# Designing a minibinder against dCTP deaminase

The target was dCTP deaminase from Pseudomonadota.

Target sequence: MFLSDIKIRDLLEKGDLFITPKPAEKDIRPNAIRVHLCHTLIKYDDQTVDPGKDIEIKHSTIDLTRQPYTLKPGEFILGSTIESIKTPRNLCGFLDGRSTLARLGLNIHITAAVTDGLYEDARTITLEIQNAGNMHLVLSHKMAIGSLLFAELDQPVGQSTHGRYKGQKGATVANLKDQLT

Starting binder sequence: GERERRRAVAALVAEMRAEGVPVTPREQRGLERFFREAKALLPSMSPEQTRRQIINALPPEQMRSLLREVAK

The predicted pose of the binder on its target:
């Protein structure tokens, strides 16, 4: 079941759920933690990619501390949350966009975000940002970009999933070697 | 709507079974309730996006754990 703010606060106080930097009170919503856009974006170059081949994907890095980035209609870009999150093994996280941004056509996820690798170390969440609307949308450092919700799982019997979804910190380019294996 | 949710749950069940995770009728009814709750709490997510988050995030062991939880 999805956790309330009361349960989220309890888990944070006990250290069972760890989020850094510590959420401000305004960012603890009734069933969610508000998350914010980190300063680094990754934009893929125009190129042809065969996912069946181990190649380096060409890209550039955008630094939002220098200026905001204007995301064009249909554009895809990688970002990351500022928040690093470590969850207990009986939780899975769900990333939701903000309703205001969604009404402007901003999508912040294509794949599910948050369970593998978060059990061992606190990690940021990669954002798969797409402008699905017809407007040009401005992305700014530290903007509230989404909400993180947690659902309870039944207690696992103790096996780790370390190698399957081991995440990376910050926005990272797709690793096609993992697709080949 | 409710039709979209049922389609997403049916697709998720099929995907779980393809991963070697059996799904009982009780567990499937639990997933229907979970998706209704998810839509109420995650207004920016479609049922299809909820399905994608589950299937892409949870290895089979954790899929089984979710199924046990929703069937309670």
């Amino acid at each position: 079941m999805f956790l309330s703010d009361i349960k989220i606060r309890d888990l944070l106080e006990k250290g069972d759920l760890f989020i850094t930097p510590k959420p401000a009170e305004k960012d603890i919503r009734p069933n969610a933690i508000r998350v914010h856009l980190c300063h680094t974006l990754i934009k893929y170059d125009d190129q042809t990619v065969d996912p069946g081949k181990d190649i380096e994907i060409k890209h550039s890095t955008i630094d939002l501390t220098r200026q905001p980035y204007t995301l064009k209609p249909g554009e895809f870009i990688l970002g990351s949350t500022i928040e690093s999150i470590k969850t207990p093994r009986n939780l899975c996280g769900f990333l939701d966009g903000r309703s205001t941004l969604a009404r402007l056509g901003l999508n912040i996820h294509i794949t599910a975000a948050v369970t593998d690798g978060l059990y061992e170390d606190a990690r940021t969440i990669t954002l798969e940002i797409q402008n699905a609307g017809n407007m040009h949308l401005v992305l700014s450092h530290k903007m509230a970009i989404g909400s993180l919700l947690f659902a309870e799982l039944d207690q696992p019997v103790g096996q780790s999933t370390h190698g399957r979804y081991k995440g990376q910190k910050g926005a990272t380019v797709a690793n096609l070697k993992d697709q080949l294996t | 709507g409710e039709r979209e949710r049922r389609r997403a749950v049916a697709a998720l069940v099929a995907e779980m079974r393809a991963e070697g995770v059996p799904v009982t009728p009780r567990e499937q009814r639990g997933l229907e309730r979970f998706f209704r709750e998810a839509k109420a709490l995650l207004p920016s997510m479609s049922p299809e996006q909820t399905r994608r988050q589950i299937i892409n995030a949870l290895p089979p062991e954790q899929m089984r754990s979710l199924l046990r939880e929703v069937a309670k």

All structures and outcomes here were predicted by a model rather than measured, and real binding may differ.

## Round 1: N56A/R68Q

The starting binder served as the first template. Its N56, in helix 3, only grazed target T111, A112 and Y165, while R68, in helix 4, formed a salt bridge with target D154.

The double mutant ranked lower and was discarded. The model could not place it reliably on the target. Losing the charge opposite D154 may have been responsible, but neither mutation was tested alone.

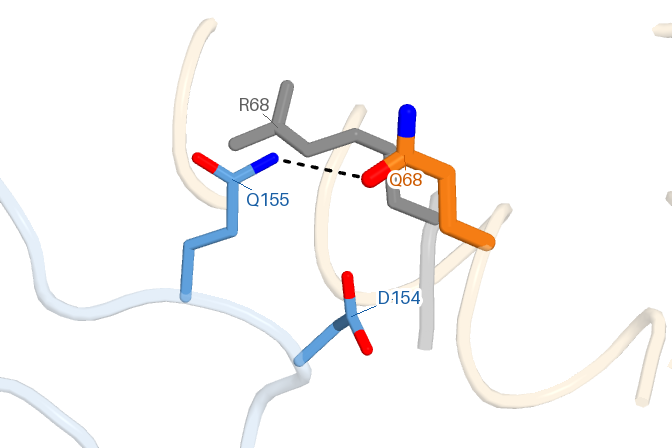
Binder R68Q near target D154 and Q155, with the old side chain in gray, the new one in orange and target residues in blue. The close-ups each come from a single predicted structure, whose polar contacts are dashed; some don't hold up in repeat predictions, and the text doesn't count them.

## Round 2: L66I

Binder L66, in helix 4, rested against target L153. With isoleucine there, predicted affinity fell, so the template kept leucine.

No dependable binding geometry emerged. Isoleucine is also hydrophobic but branches closer to the backbone, suggesting that side-chain shape or helix preference mattered.

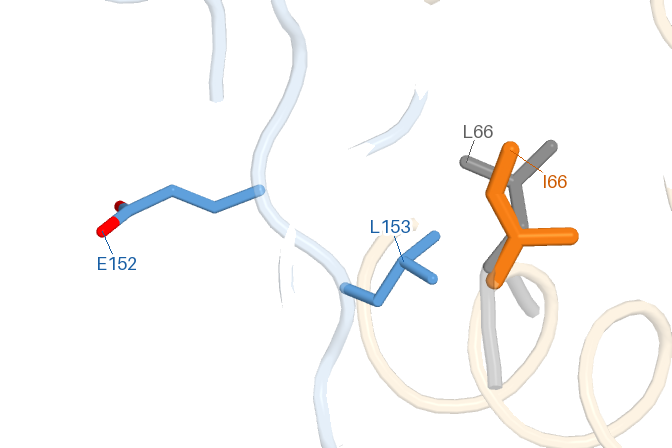
Binder L66I beside target E152 and L153.

## Round 3: L66N

The same leucine, the neighbor of target L153, was changed to asparagine. This variant was predicted to bind worse and was dropped.

Its placement was uncertain. An amide is probably a poor partner for a hydrophobic side chain, and asparagine, like isoleucine, favors helices less than leucine does.

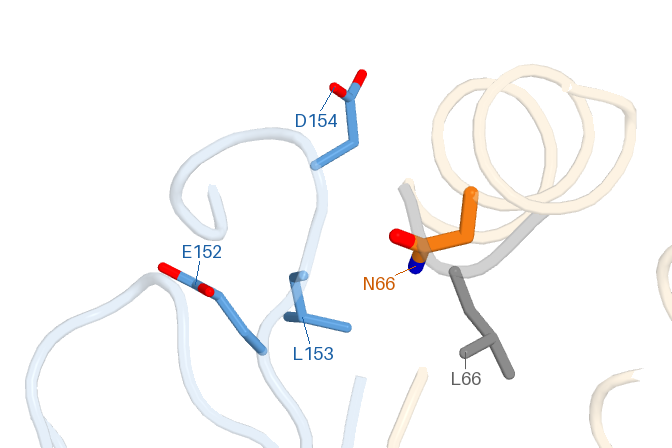
Binder L66N with target E152, L153 and D154.

## Round 4: L58Y

Tyrosine replaced binder L58, which touched target C92 from the loop after helix 3. The mutation was predicted to be deleterious, and L58 stayed.

The model settled on no clear complex. The larger, more rigid side chain may have been difficult to accommodate against this target strand.

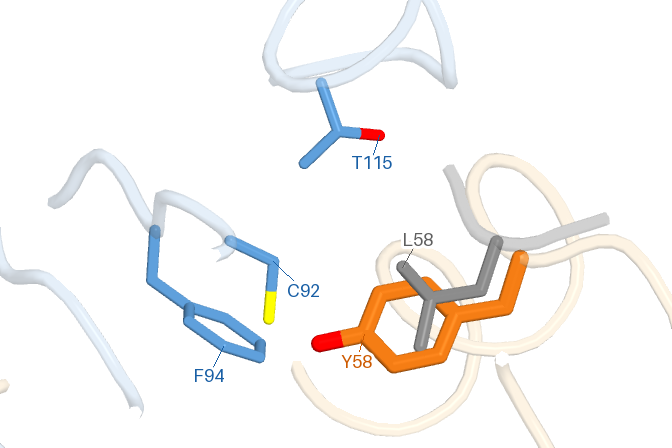
Binder L58Y near target C92, F94 and T115.

## Round 5: E37D/Q53R

Binder E37, in helix 2, lay against target F2. In helix 3, Q53 contacted target F94 and A112 and hydrogen-bonded to the backbone of L95.

By the model, the variant was less likely to bind, and it was set aside. It had no trustworthy pose. Arginine may have fitted the glutamine's site poorly, although shortening residue 37 could also have contributed.

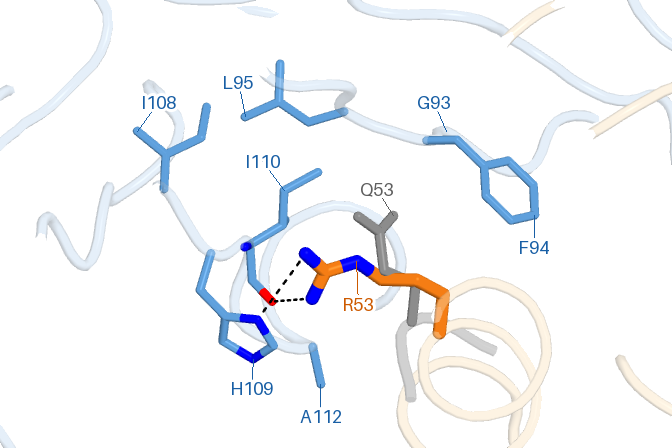
Binder Q53R among target residues including F94, L95, H109 and A112.

## Round 6: R33Y/E37R

Both mutations fell in binder helix 2, where R33 had no consistent target partner and E37 touched target F2. The pair ranked below the template, which remained unchanged.

The predicted arrangement was too uncertain for contacts to explain the result. Moving a positive charge and removing a negative one might have disturbed interactions within the helix.

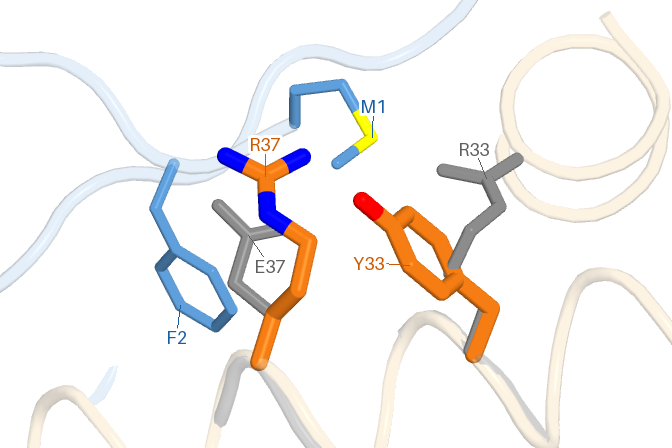
Binder R33Y/E37R laid onto the earlier design's pose, with target M1 and F2.

## Round 7: A57G/E69R

Binder A57, in helix 3, hydrogen-bonded through its backbone to target T115. In helix 4, E69 touched target L153 and D154, with its negative charge close to the acidic E152 and D154.

Predicted affinity rose, and the double mutant became the template. G57 kept the backbone bond. R69 retained the L153 and D154 contacts, reached target M1 and formed a salt bridge with E152. Elsewhere, binder N56 gained a hydrogen bond to the backbone of target T111, and binder M45 shifted from target H109 to F94. Turning repulsion into attraction was a plausible source of the gain, but its share could not be separated from that of A57G.

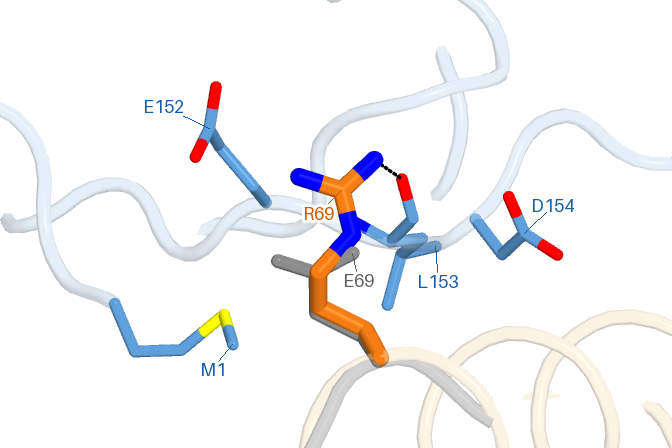
Binder E69R with target M1, E152, L153 and D154.

## Round 8: F34I/L41F

In helix 2 of the new template, F34 nestled among target M1, F2, F94 and A151, while L41 met target F2, N31 and L149.

The variant was predicted to bind much worse and was rejected. No reliable pose was found. Although both positions stayed hydrophobic, isoleucine may have left a gap, or phenylalanine may have crowded its neighbors.

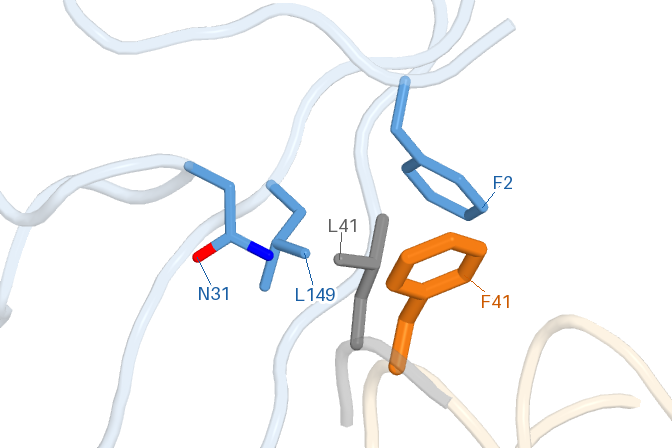
Binder L41F beside target F2, N31 and L149.

## Round 9: Q53E

Binder Q53 now contacted target F94, I110, A112 and A113. It hydrogen-bonded to the L95 backbone, and its own backbone bonded to that of A113.

With glutamate in its place, predicted affinity fell sharply, so Q53 was retained. The model could not position the variant with confidence. Glutamate has nearly the same shape as glutamine, but its charged side chain cannot donate a hydrogen bond. This largely nonpolar site probably suited a neutral donor.

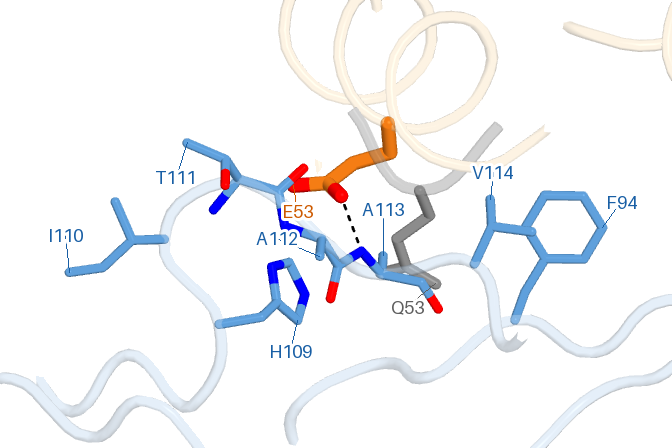
Binder Q53E among target residues including F94, I110, A112 and A113.

## Round 10: R52Q/Q53Y

In binder helix 3, R52 only brushed target T111, whereas Q53 was lodged among target F94, I110, A112 and A113. The double mutant ranked lower and was not kept.

Q52 found no stable partner. Y53 preserved the F94 contact and a hydrogen bond to the target L95 backbone, but lost I110, A112 and A113. Other contacts shifted too, with binder M45 leaving target F94. Tyrosine seemed to reproduce only part of glutamine's fit, though R52Q may have shared the blame.

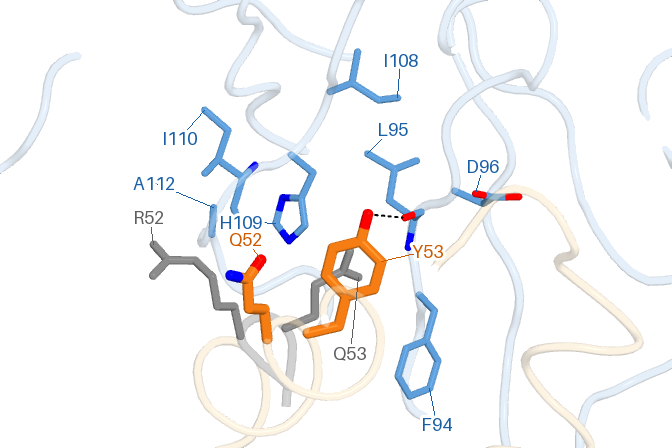
Binder R52Q/Q53Y near target F94, L95, I110 and A112.

## Round 11: F34N/Q53S

Smaller polar residues replaced binder F34, which faced target M1, F2, F94 and A151, and binder Q53, which touched F94 and bonded to the L95 backbone.

The combination was predicted to be strongly deleterious, and the template stood. The variant lacked a well-defined pose. Trimming both side chains probably removed packing around target F94, but their separate costs were unknown.

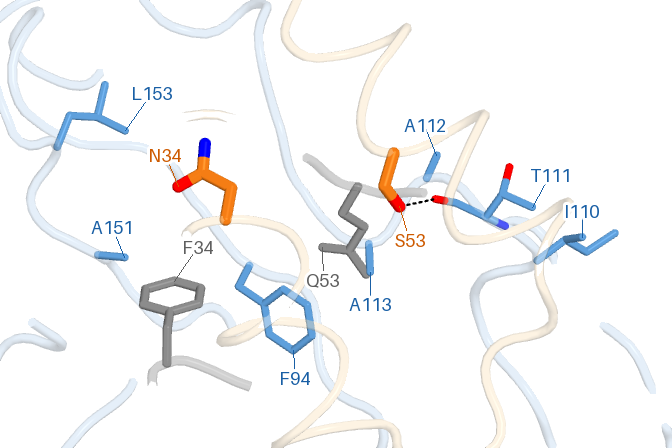
Binder F34N/Q53S with target residues including F94, A112, A113 and A151.

## Round 12: M45I

Binder M45, in the loop between helices 2 and 3, touched target F94 and D96 and made a backbone hydrogen bond to D96. The isoleucine variant ranked far higher and became the template.

I45 kept both interactions with D96 but gave up F94. The gains appeared elsewhere: binder L42 reached target S147, binder Q49 met target H109, and binder R52 formed a salt bridge with target E128. A compact, less flexible side chain may have settled the loop and positioned its neighbors better.

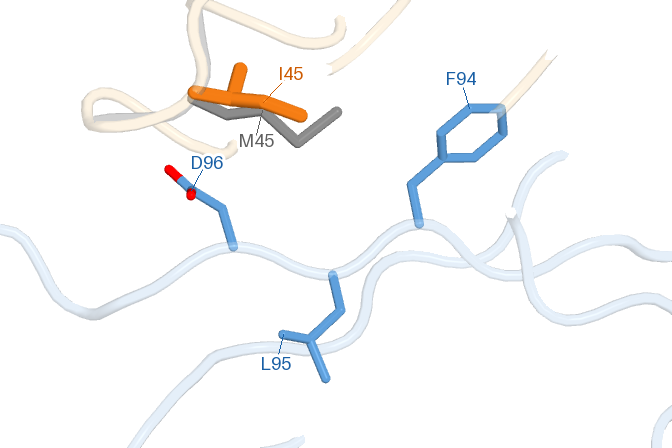
Binder M45I beside target F94, L95 and D96.

## Round 13: R52I

Binder R52, now paired with target E128, was changed to isoleucine. The model judged this variant less likely to bind, so arginine stayed.

I52 leaned on target T111, and the salt bridge was gone. The new packing apparently did not make up for the lost charge pair.

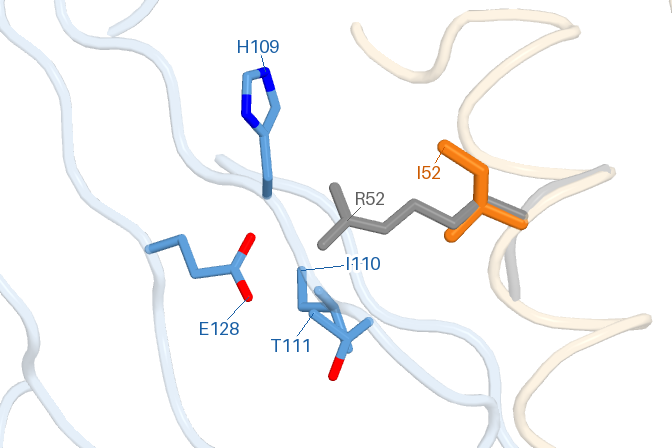
Binder R52I with target H109, I110, T111 and E128.

## Round 14: I45Y

Tyrosine replaced binder I45, which rested on target D96 and bonded to it through the backbone. Predicted affinity dropped steeply, and the template kept I45.

Y45 touched target L95 and D96, hydrogen-bonding to the L95 backbone instead. Binder E37 and L42 gained interactions with target F2 and F94, respectively. However, binder L42 lost target S147, binder Q53 lost its packing against target A113, and the R52 salt bridge disappeared. The bulky ring probably undid the arrangement that isoleucine had supported.

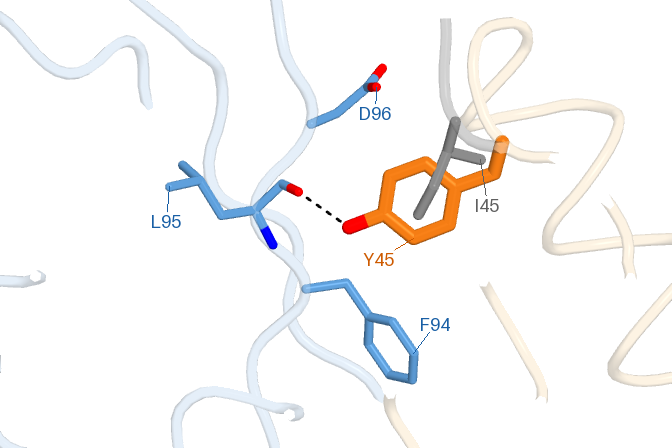
Binder I45Y near target F94, L95 and D96.

## Round 15: L41H/R69G

Binder L41 contacted target F2, N31 and L149. Binder R69 lay along target M1, L153 and D154 and paired with E152. Mutating both gave a design that ranked far lower and was discarded.

H41 kept leucine's partners and added a hydrogen bond to N31, whereas G69 scarcely reached D154. Losing arginine's contacts and putting glycine in a helix were likely costs, although a penalty from the more polar histidine could not be excluded.

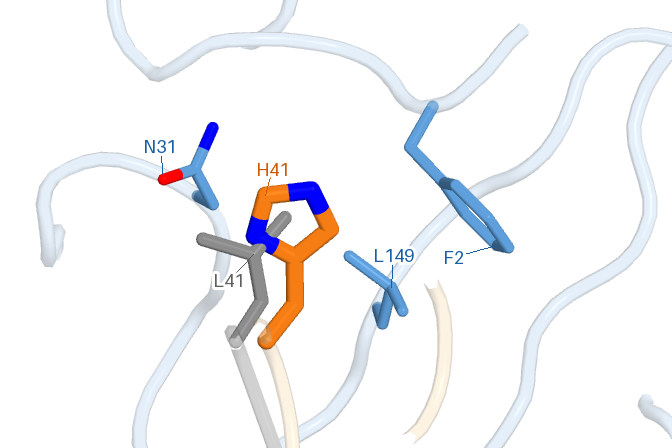
Binder L41H with target F2, N31 and L149.

## Round 16: E37S

Binder E37, which touched target F2 from helix 2, was mutated on its own. The serine variant was predicted to bind worse and was not carried forward.

S37 still touched F2, so the contacts did not explain the result. Serine's weaker preference for helices was one possible cause.

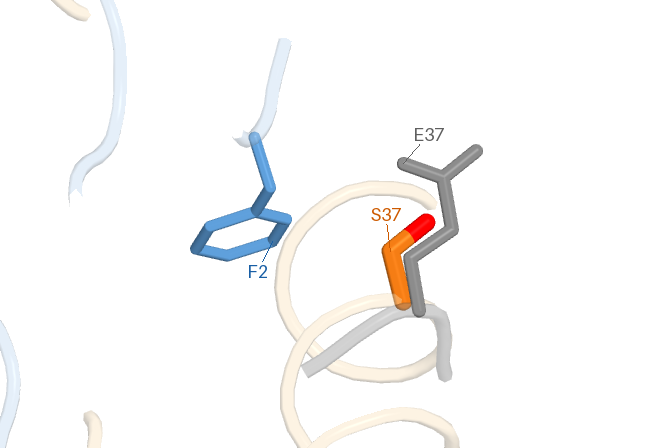
Binder E37S beside target F2.

## Round 17: A38L

Binder A38, in helix 2, reached only target F2. Leucine there was predicted to be strongly beneficial, and the mutation entered the template.

L38 kept F2 and extended to target F94 and L149, while binder L42 also gained contact with F94. The larger side chain probably filled hydrophobic space that alanine had left open, while remaining well suited to a helix.

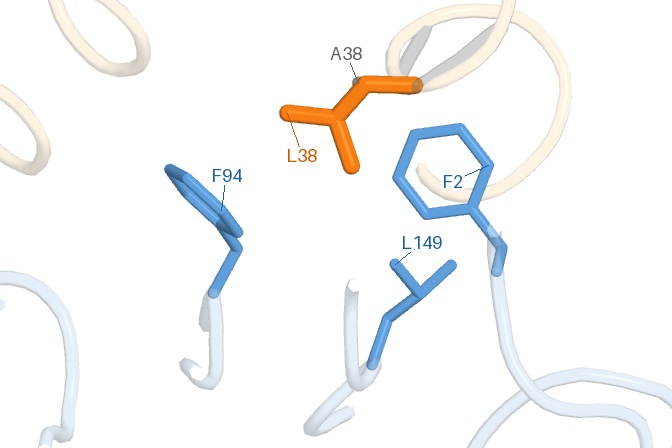
Binder A38L with target F2, F94 and L149.

## Round 18: L58F

Binder L58, still resting against target C92, was changed to phenylalanine. By the model, the variant was much less likely to bind, and leucine was retained.

F58 touched target C92, F94 and A113, and binder P59 gained target T161, but binder V70 lost target M1. The ring may have made its extra contacts at the price of shifting helix 4. Together with L58Y, this suggested that the site accommodated aromatic bulk poorly.

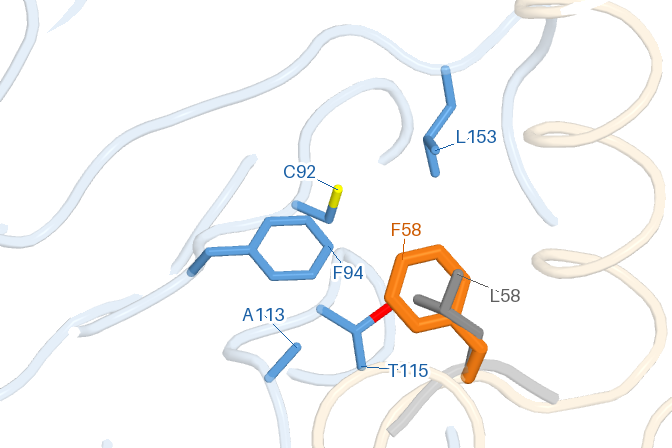
Binder L58F among target C92, F94, A113, T115 and L153.

## The final design and what the target favors

The best design came from round 17 and carried A38L/M45I/A57G/E69R. It ranked far higher than the starting binder, and its interface was predicted with confidence.

Final binder sequence: GERERRRAVAALVAEMRAEGVPVTPREQRGLERFFRELKALLPSISPEQTRRQIINGLPPEQMRSLLRRVAK

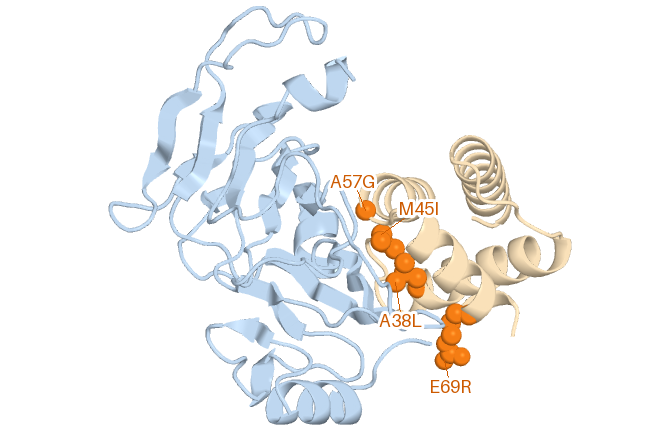
The whole final complex, with the target in pale blue, the binder in pale orange and side chains that differ from the start as orange spheres.

The predictions favored a closely fitted hydrophobic face over target F2, F94 and L149, formed by binder F34, L38, L41, L42 and I54. Leucine was strongly preferred to alanine at position 38. At position 45, beside target D96, compact isoleucine ranked well above methionine and tyrosine. Leucine remained the preferred residue at position 58, against target C92, and at position 66.

Among polar interactions, the model favored a neutral glutamine at binder position 53, hydrogen-bonded to the target L95 backbone. It also favored positive charges opposite the target's acids: binder R52 with E128, R69 with E152, and R68 and K72 with D154. Of these basic residues, only R52 was tested alone.

The predictions argued against aromatic rings at binder positions 45 and 58, a negative charge at 53, serine at 37, and isoleucine or asparagine at 66. Paired mutations also cautioned against shrinking F34 or removing the arginines of helix 4. Added contacts at a mutated position did not by themselves raise predicted affinity, so each change had to be judged across the whole interface.